The starting design is a nanobody against the putative HTH-type transcriptional regulator YvdT, and the model cannot place it on the target with any confidence. All structures and binding effects described here are predictions, and experiments might show something different.

Target sequence: MNGYERRTELKKDKIRTAALELFCAYGTDKTSINEIAQKAGVAPASIYNYFGSKEGLMKDTTKNLLESGWQARKELWETNLPFPELVKRAVSMNYDFIDHINLDTLRVLFNTDPEIKKLADDFYKHRYSYIVGQFIEKGRREGYIRKDISIEAATIYLKMYQDVFQQPEILKNSNKDLLKELCDLMLYGLAGQPITDQTE

Starting nanobody: QVQLVESGGGLVQAGGSLRLSCAASGSIFVFNTMGWYRQAPGKQRELVAAIGFLGKTKYADSVKGRFTLSRDNAKNTVYLQMNSLKPEDTAVYYCNVERAVDYWGQGTQVTVSS

Structure prediction before any mutation:
Amino acid sequence: MNGYERRTELKKDKIRTAALELFCAYGTDKTSINEIAQKAGVAPASIYNYFGSKEGLMKDTTKNLLESGWQARKELWETNLPFPELVKRAVSMNYDFIDHINLDTLRVLFNTDPEIKKLADDFYKHRYSYIVGQFIEKGRREGYIRKDISIEAATIYLKMYQDVFQQPEILKNSNKDLLKELCDLMLYGLAGQPITDQTE
Amino acid sequence: QVQLVESGGGLVQAGGSLRLSCAASGSIFVFNTMGWYRQAPGKQRELVAAIGFLGKTKYADSVKGRFTLSRDNAKNTVYLQMNSLKPEDTAVYYCNVERAVDYWGQGTQVTVSS
Repeated sequence: MNGYERRTELKKDKIRTAALELFCAYGTDKTSINEIAQKAGVAPASIYNYFGSKEGLMKDTTKNLLESGWQARKELWETNLPFPELVKRAVSMNYDFIDHINLDTLRVLFNTDPEIKKLADDFYKHRYSYIVGQFIEKGRREGYIRKDISIEAATIYLKMYQDVFQQPEILKNSNKDLLKELCDLMLYGLAGQPITDQTE
Repeated sequence: QVQLVESGGGLVQAGGSLRLSCAASGSIFVFNTMGWYRQAPGKQRELVAAIGFLGKTKYADSVKGRFTLSRDNAKNTVYLQMNSLKPEDTAVYYCNVERAVDYWGQGTQVTVSS
């Protein structure tokens, strides 16, 4: 990347950061290009030049958000931490995401913008399947995921939760505590032992 | 992958003020928590203040009302304004970024003389 391209990406990143902050705080409908420009320290013309429109910026910001989430999860699974600690950090990361994101905005975007929905679905299909496979393989290798549950079954189990997390009835700011409970069931339930009378 | 550069430490008289800053190098950190910990000689490292991406703050009880943490996400920088400093605030102050893993600065000395 040459110096001109680097300066351009840094300016785009300022705009993306400002847009993300305002969209998460107030939602997309309540946030104007002028407010984003002021927060980013750029002229409004720069936003139009780089992103075309508010809608273009929303799509680019959504893509950047997905990429950032992927990088954070990749960093986690590339550590040498024991599986129980990785699960604990994965749960904490999910809680931080749920606490900070505007779920009502995401619900509207996923249900009214087919390009956003497709972007998220394609991103999940390619990248999250890799992380899920690594999670299951590590858990089985270290003795925390049952050997008698196939990788295929565990993968379907986790996908069922991802599908539930995207339902409009679930994806709401009023459901943040419910979503955290579902995350607990998903991750700790998968790593649990078969139910027996030997809990003592 | 992430480097943290602290600045603003030093020697100050009791009742004085200092402003610490910590700049993170690297990619934009989305949904991270940044903050400050401190460690006095012979004591364990303790949380001083933390701030989330959208500005939600948490402070140790011993510094509430005297310290203010803020962040500038565009610059990947947090600022700790320390007012009404006491000798008990003397410590090495460490910047922290918590994400999938913790990243730590090398520390900056704050010394409050009586």

Residues are numbered sequentially along each chain, without an antibody numbering scheme. Each variant is made from the running best and compared with it, beginning with the starting design.

The first substitution, A100I, enlarges a CDR3 alanine whose contacts are unknown in the unsettled starting complex. It is predicted to impair binding. The variant has no reliable pose either, so no contact can be blamed for the decline.

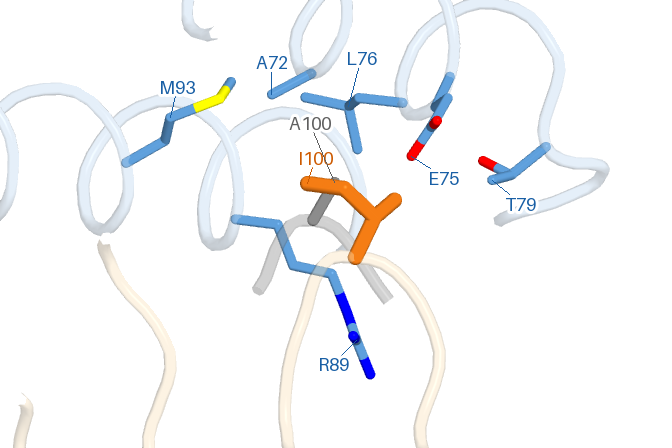
A100I is shown near target A72, L76, R89 and M93, with the old side chain in gray, the new one in orange and target residues in blue. Dashes in these pictures mark polar contacts in a single prediction; the description keeps to bonds found in a majority of the models.

In CDR1, I28H exchanges a hydrophobic residue, again with no known partners, for a polar ring. Computed binding stays about level. The nanobody's placement remains uncertain, and the starting design is kept.

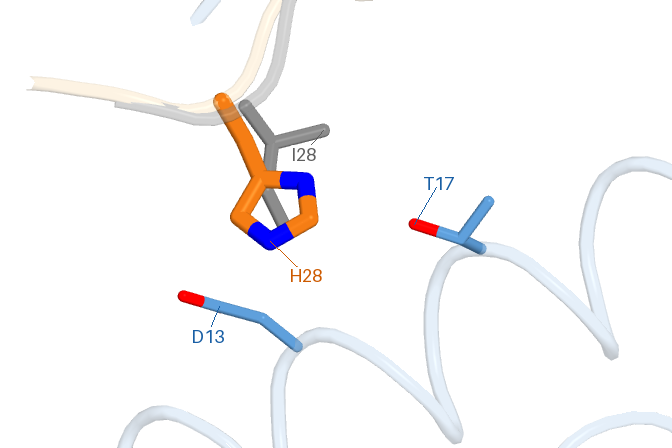
I28H is shown with target D13 and T17.

F53Y adds a hydroxyl to a CDR2 phenylalanine that likewise has no dependable contacts. Computed binding goes down. With neither version docked convincingly, the structures offer no explanation.

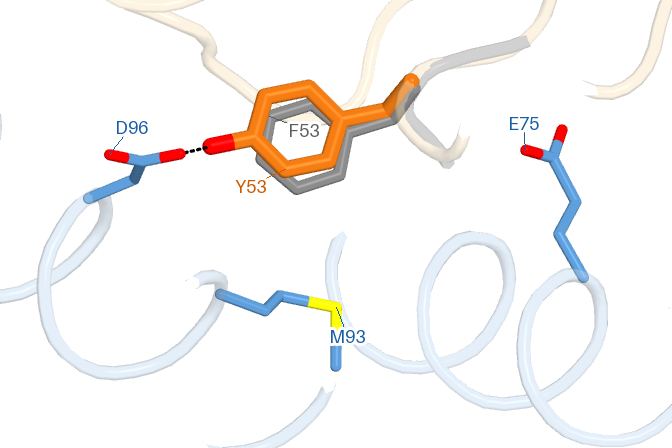
F53Y is shown with target E75, M93 and D96, the old binder laid onto the new pose.

R99G removes a long, positively charged side chain from CDR3, where its position relative to the target is unresolved. The substitution is predicted to improve binding, and this variant becomes the running best. The nanobody now takes a defined pose, although its G99 makes no consistent contact with the target. The benefit is probably indirect: losing the bulk, or gaining glycine's backbone freedom, may let the loop settle.

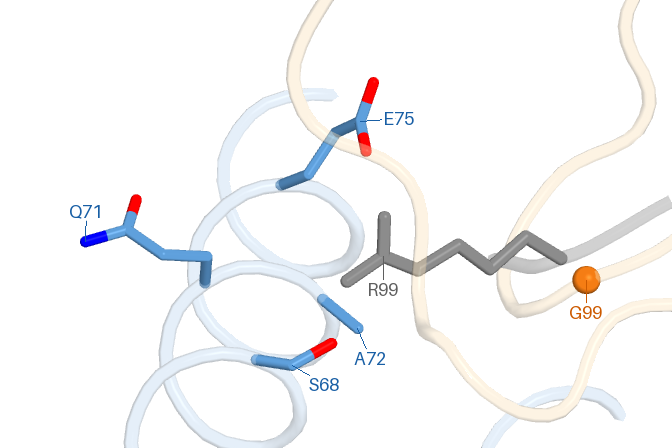
R99G is shown with target S68, Q71, A72 and E75.

In this pose, L54 of CDR2 rests against target E21, C24 and H100. With L54F, computed binding goes down sharply. The defined pose is lost, which suggests that a flat, rigid ring fits poorly where the branched leucine sits.

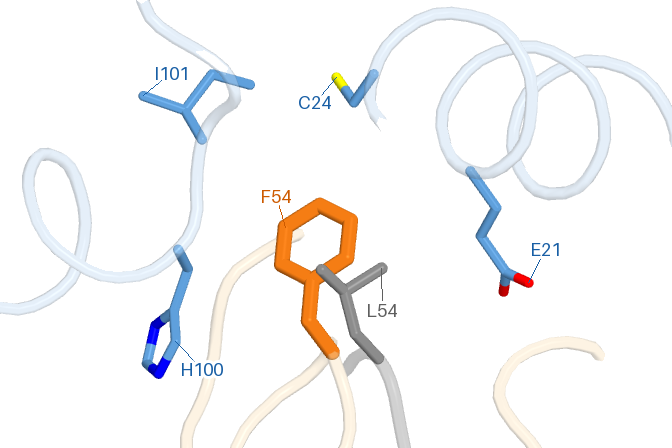
L54F is shown with target E21, C24, H100 and I101.

A100D puts a negative charge at a binder position whose alanine touches target A72. This is predicted to impair binding. The aspartate lies against target M93 and its backbone hydrogen bonds to target R89, but it forms no salt bridge, and the A72 contact is gone. A carboxylate beside a methionine probably gives up water without gaining a suitable partner.

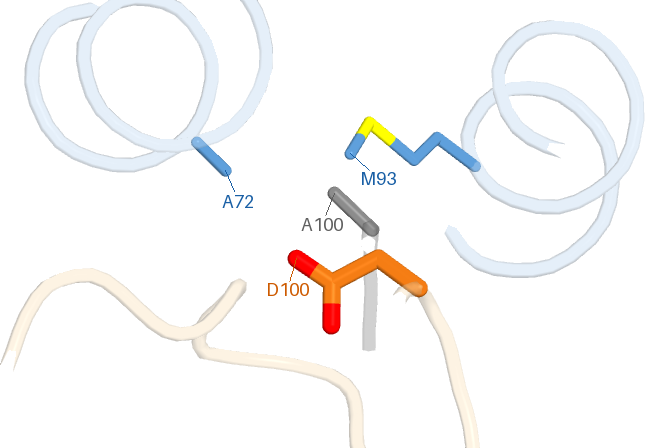
A100D is shown with target A72 and M93.

V30P alters a CDR1 valine that touches target L20 and makes a backbone hydrogen bond to target S68. Computed binding goes up by a large margin, and the proline joins R99G in the running best. P30 gives up the hydrogen bond and sits against both L20 and L65 of the target. Next to it, binder F29 trades target M93 for L65, while binder G99 gains a backbone hydrogen bond to target R89. Proline restricts the backbone, so it may hold CDR1 in a shape that suits these leucines and seats the other loops better.

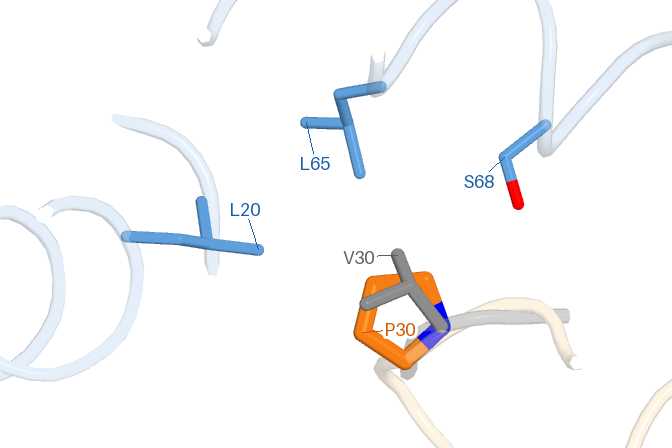
V30P is shown with target L20, L65 and S68.

P30I replaces that proline, nestled against target L20 and L65, with a larger branched residue. It is predicted to impair binding severely. Isoleucine keeps both leucine contacts, touches target S68 and restores the backbone hydrogen bond to it. Elsewhere, however, binder F29 loses target L65, G99 loses its bond to target R89, and A100 loses target M93. Since valine and isoleucine both bond to S68 and both trail proline, loop shape seems to matter more than this local bond.

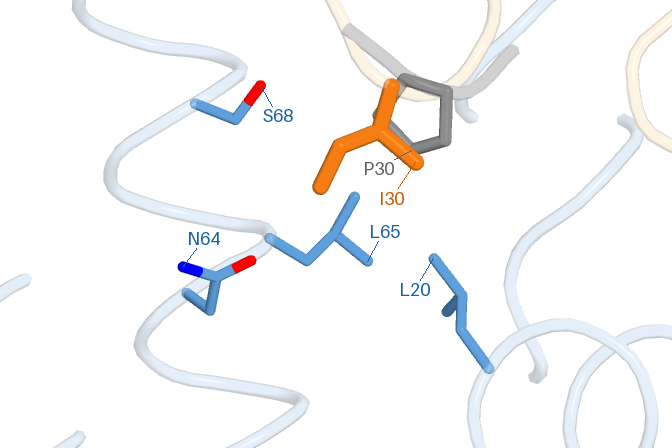
P30I is shown with target L20, N64, L65 and S68.

F53G strips away the CDR2 ring that lies on target L20 and E21. Computed binding goes down steeply, and the model can no longer settle on a pose. The ring likely anchors CDR2 by covering the leucine and the hydrocarbon part of the glutamate, although the extra flexibility of glycine could also contribute.

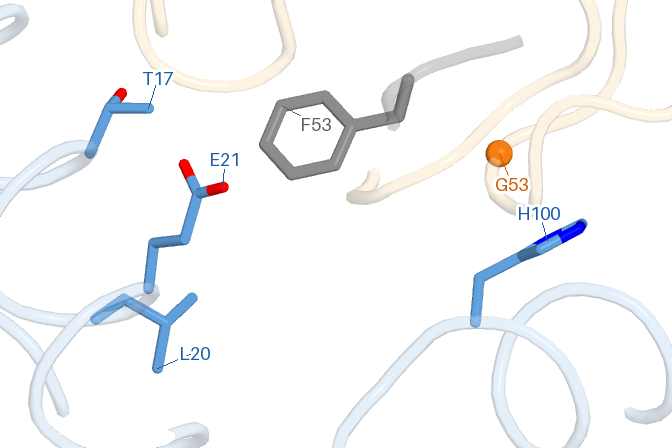
F53G is shown with target T17, L20, E21 and H100.

Binder G99 meets the target through its backbone hydrogen bond to R89, and G99D places an acidic side chain there. The change is predicted to impair binding. The backbone bond survives, but the aspartate makes no salt bridge with the arginine. It may cost the loop some freedom while adding nothing to the interface.

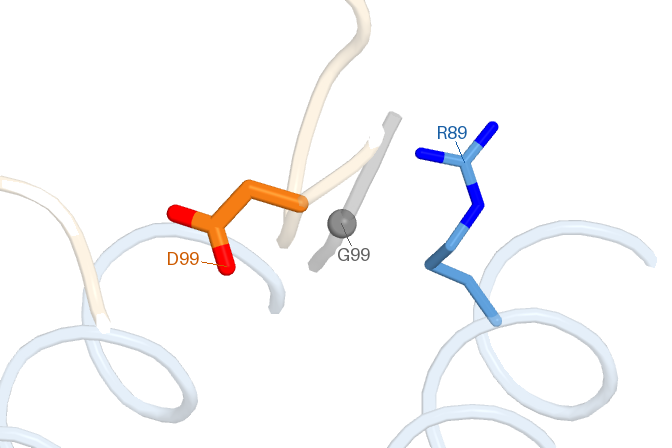
G99D is shown with target R89.

G99R returns the original arginine to the same position, in place of the glycine bonded to target R89. Here computed binding goes down a long way. The backbone bond again persists, while binder L54 loses its contact with target E21, hinting at a shift that reaches CDR2. Both charges fare worse than glycine, so size or backbone geometry is the likelier common cause. Repulsion from R89 may add to the penalty for arginine.

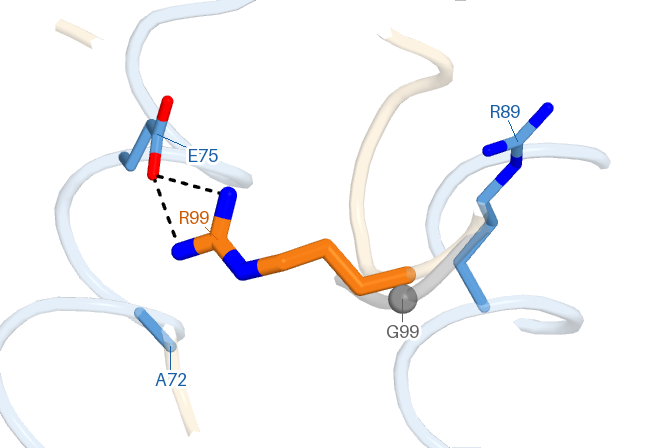
G99R is shown with target A72, E75 and R89.

L54W brings the largest aromatic side chain to a CDR2 position where leucine now touches target E21, C24, A25 and H100. It is predicted to impair binding greatly. As with phenylalanine, no trustworthy pose remains. The two results suggest that this patch has room for leucine but not for a bulky ring.

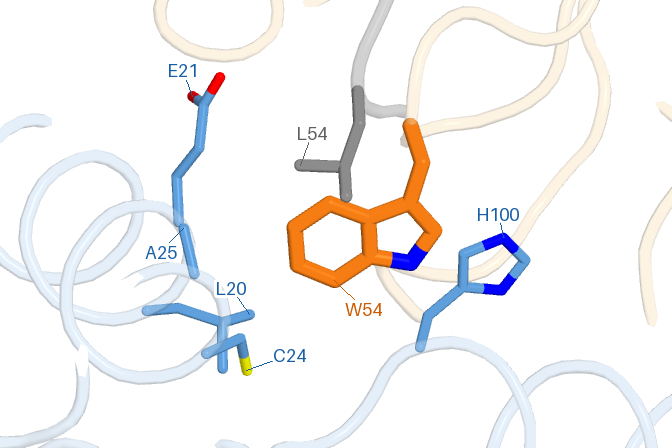
L54W is shown with target L20, E21, C24, A25 and H100.

F29Y adds a hydroxyl to the CDR1 ring lying along target L65, S68, G69 and A72. Computed binding goes up, and the tyrosine is carried forward with V30P+R99G. Y29 keeps S68, G69 and A72 and exchanges L65 for target M93. The small glycine and alanine leave a flat stretch of helix that suits an aromatic ring, and tyrosine may lie across it a little better. No hydrogen bond from the hydroxyl appears, so the contacts explain the gain only in part.

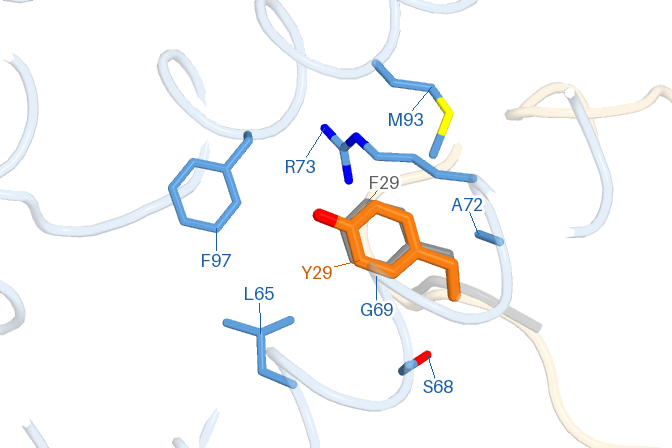
F29Y is shown with target L65, S68, G69, A72 and M93.

In the new running best, binder F53 touches target L20, E21 and H100. Enlarging it with F53W is predicted to impair binding. Tryptophan holds on to L20 and H100 and reaches target T17, but loses E21. The wider ring apparently has to sit differently, and the new contact does not seem to repay the change.

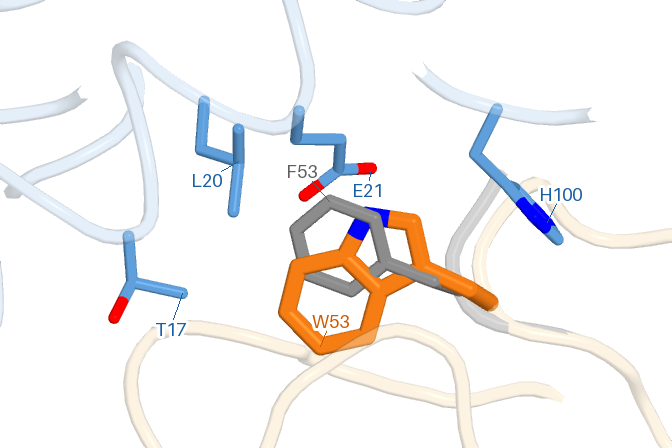
F53W is shown with target T17, L20, E21 and H100.

G52R adds a long, basic side chain to a CDR2 glycine that has no regular contact with the target. Computed binding is essentially unchanged, and the running best keeps its glycine. The arginine does form salt bridges with target D96 and D99, and leans on target D99 and H100. The cost of immobilizing it and pulling the charges out of water may cancel what those pairs provide.

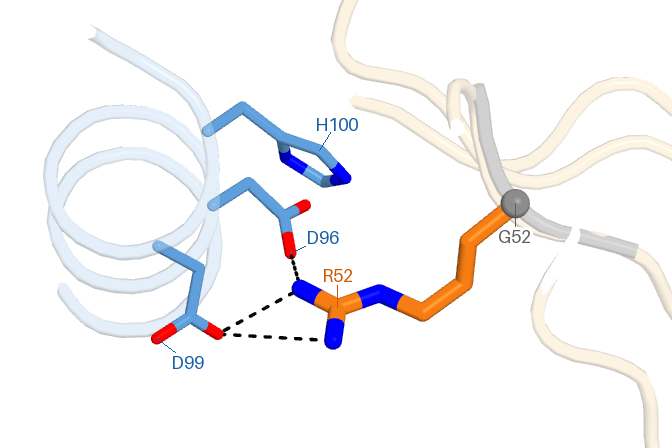
G52R is shown with target D96, D99 and H100.

F53M swaps the binder's ring on target L20, E21 and H100 for a flexible hydrophobic chain. Computed binding goes down. Methionine retains L20 and picks up target C24, but lets go of E21 and H100. Hydrophobicity alone seems insufficient here, and the size and flat shape of phenylalanine probably matter too.

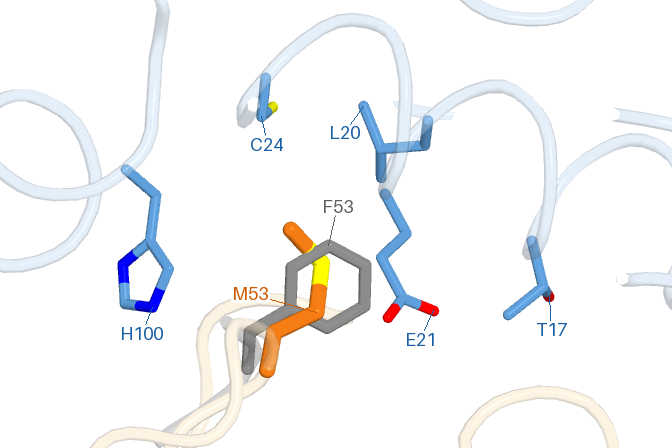
F53M is shown with target T17, L20, E21, C24 and H100.

F31M changes a CDR1 phenylalanine surrounded by target L20, C24, L65, D96, F97, H100 and I101. The substitution is predicted to impair binding heavily. Methionine touches only L20 and L65, while binder Y29 loses target M93 and binder A100 loses a backbone hydrogen bond to target R89. The ring appears to fill a largely hydrophobic pocket, and without it the neighboring contacts seem to loosen as well.

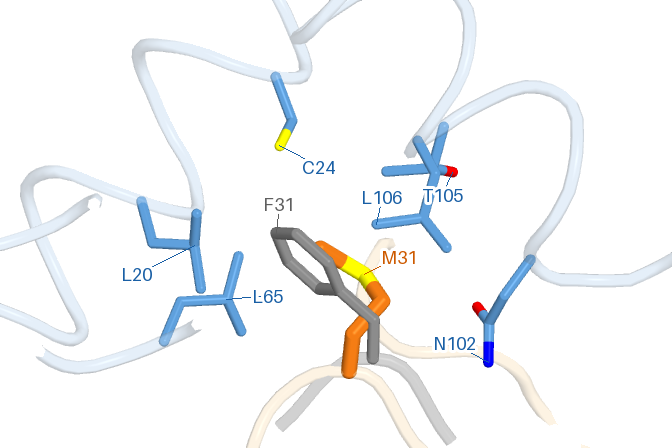
F31M is shown with target L20, C24, L65, N102, T105 and L106, the old binder laid onto the new pose.

A100L enlarges the CDR3 alanine that touches target A72 and M93 and bonds through its backbone to target R89. Computed binding goes down. Leucine preserves all of these interactions and adds packing against target R73, L76 and R89, so the contacts alone do not account for the result. Isoleucine and aspartate also fall short of alanine, which suggests that larger side chains crowd this spot or strain the loop.

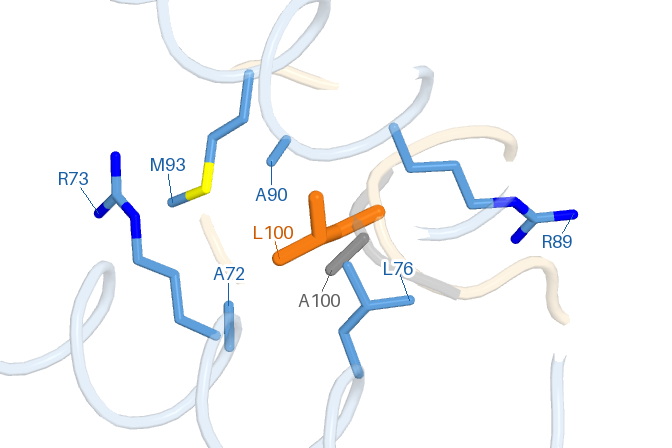
A100L is shown with target A72, R73, L76, R89 and M93.

The best design overall is F29Y+V30P+R99G. Its computed binding is far above that of the starting nanobody, and its interface is modelled with confidence.

Final nanobody: QVQLVESGGGLVQAGGSLRLSCAASGSIYPFNTMGWYRQAPGKQRELVAAIGFLGKTKYADSVKGRFTLSRDNAKNTVYLQMNSLKPEDTAVYYCNVEGAVDYWGQGTQVTVSS

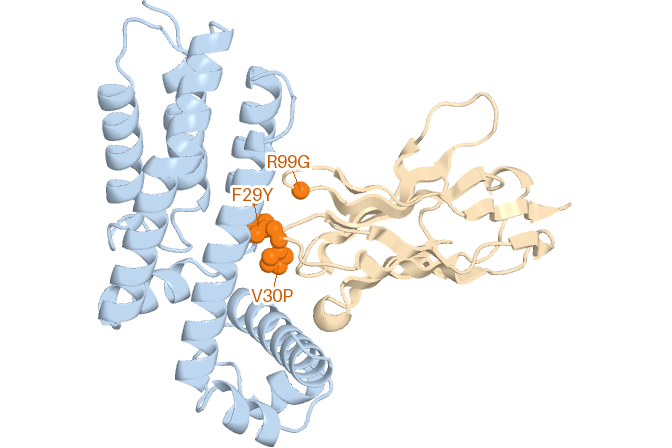
The whole final complex is shown with the target in pale blue, the binder in pale orange and the side chains that differ from the start as orange spheres.

The predictions favor a binder that covers a mostly helical face of YvdT with closely fitted hydrophobic and aromatic side chains. CDR1 supplies the center. F31 fills the pocket around target L20, L65, F97 and H100, where methionine is a poor replacement. Position 30 prefers proline against target L20 and L65, and position 29 prefers tyrosine to phenylalanine across target S68, G69, A72 and M93. In CDR2, phenylalanine at 53 over target L20, E21 and H100 outperforms each alternative tried, as does leucine at 54 beside target C24 and A25.

In CDR3, the predictions favor small residues: glycine at 99, and alanine at 100, whose backbone bonds to target R89. Binder D102 forms a salt bridge with that same arginine, and framework N73 hydrogen bonds to target E21, though neither is tested by a substitution. The changes to avoid are aromatic bulk at binder position 54, removal of the ring at 31 or 53, branched residues in place of P30, and larger or charged side chains at 99 and 100. Extra contacts are a poor guide by themselves, since neither the salt bridges from R52 nor the added packing from L100 raises predicted binding.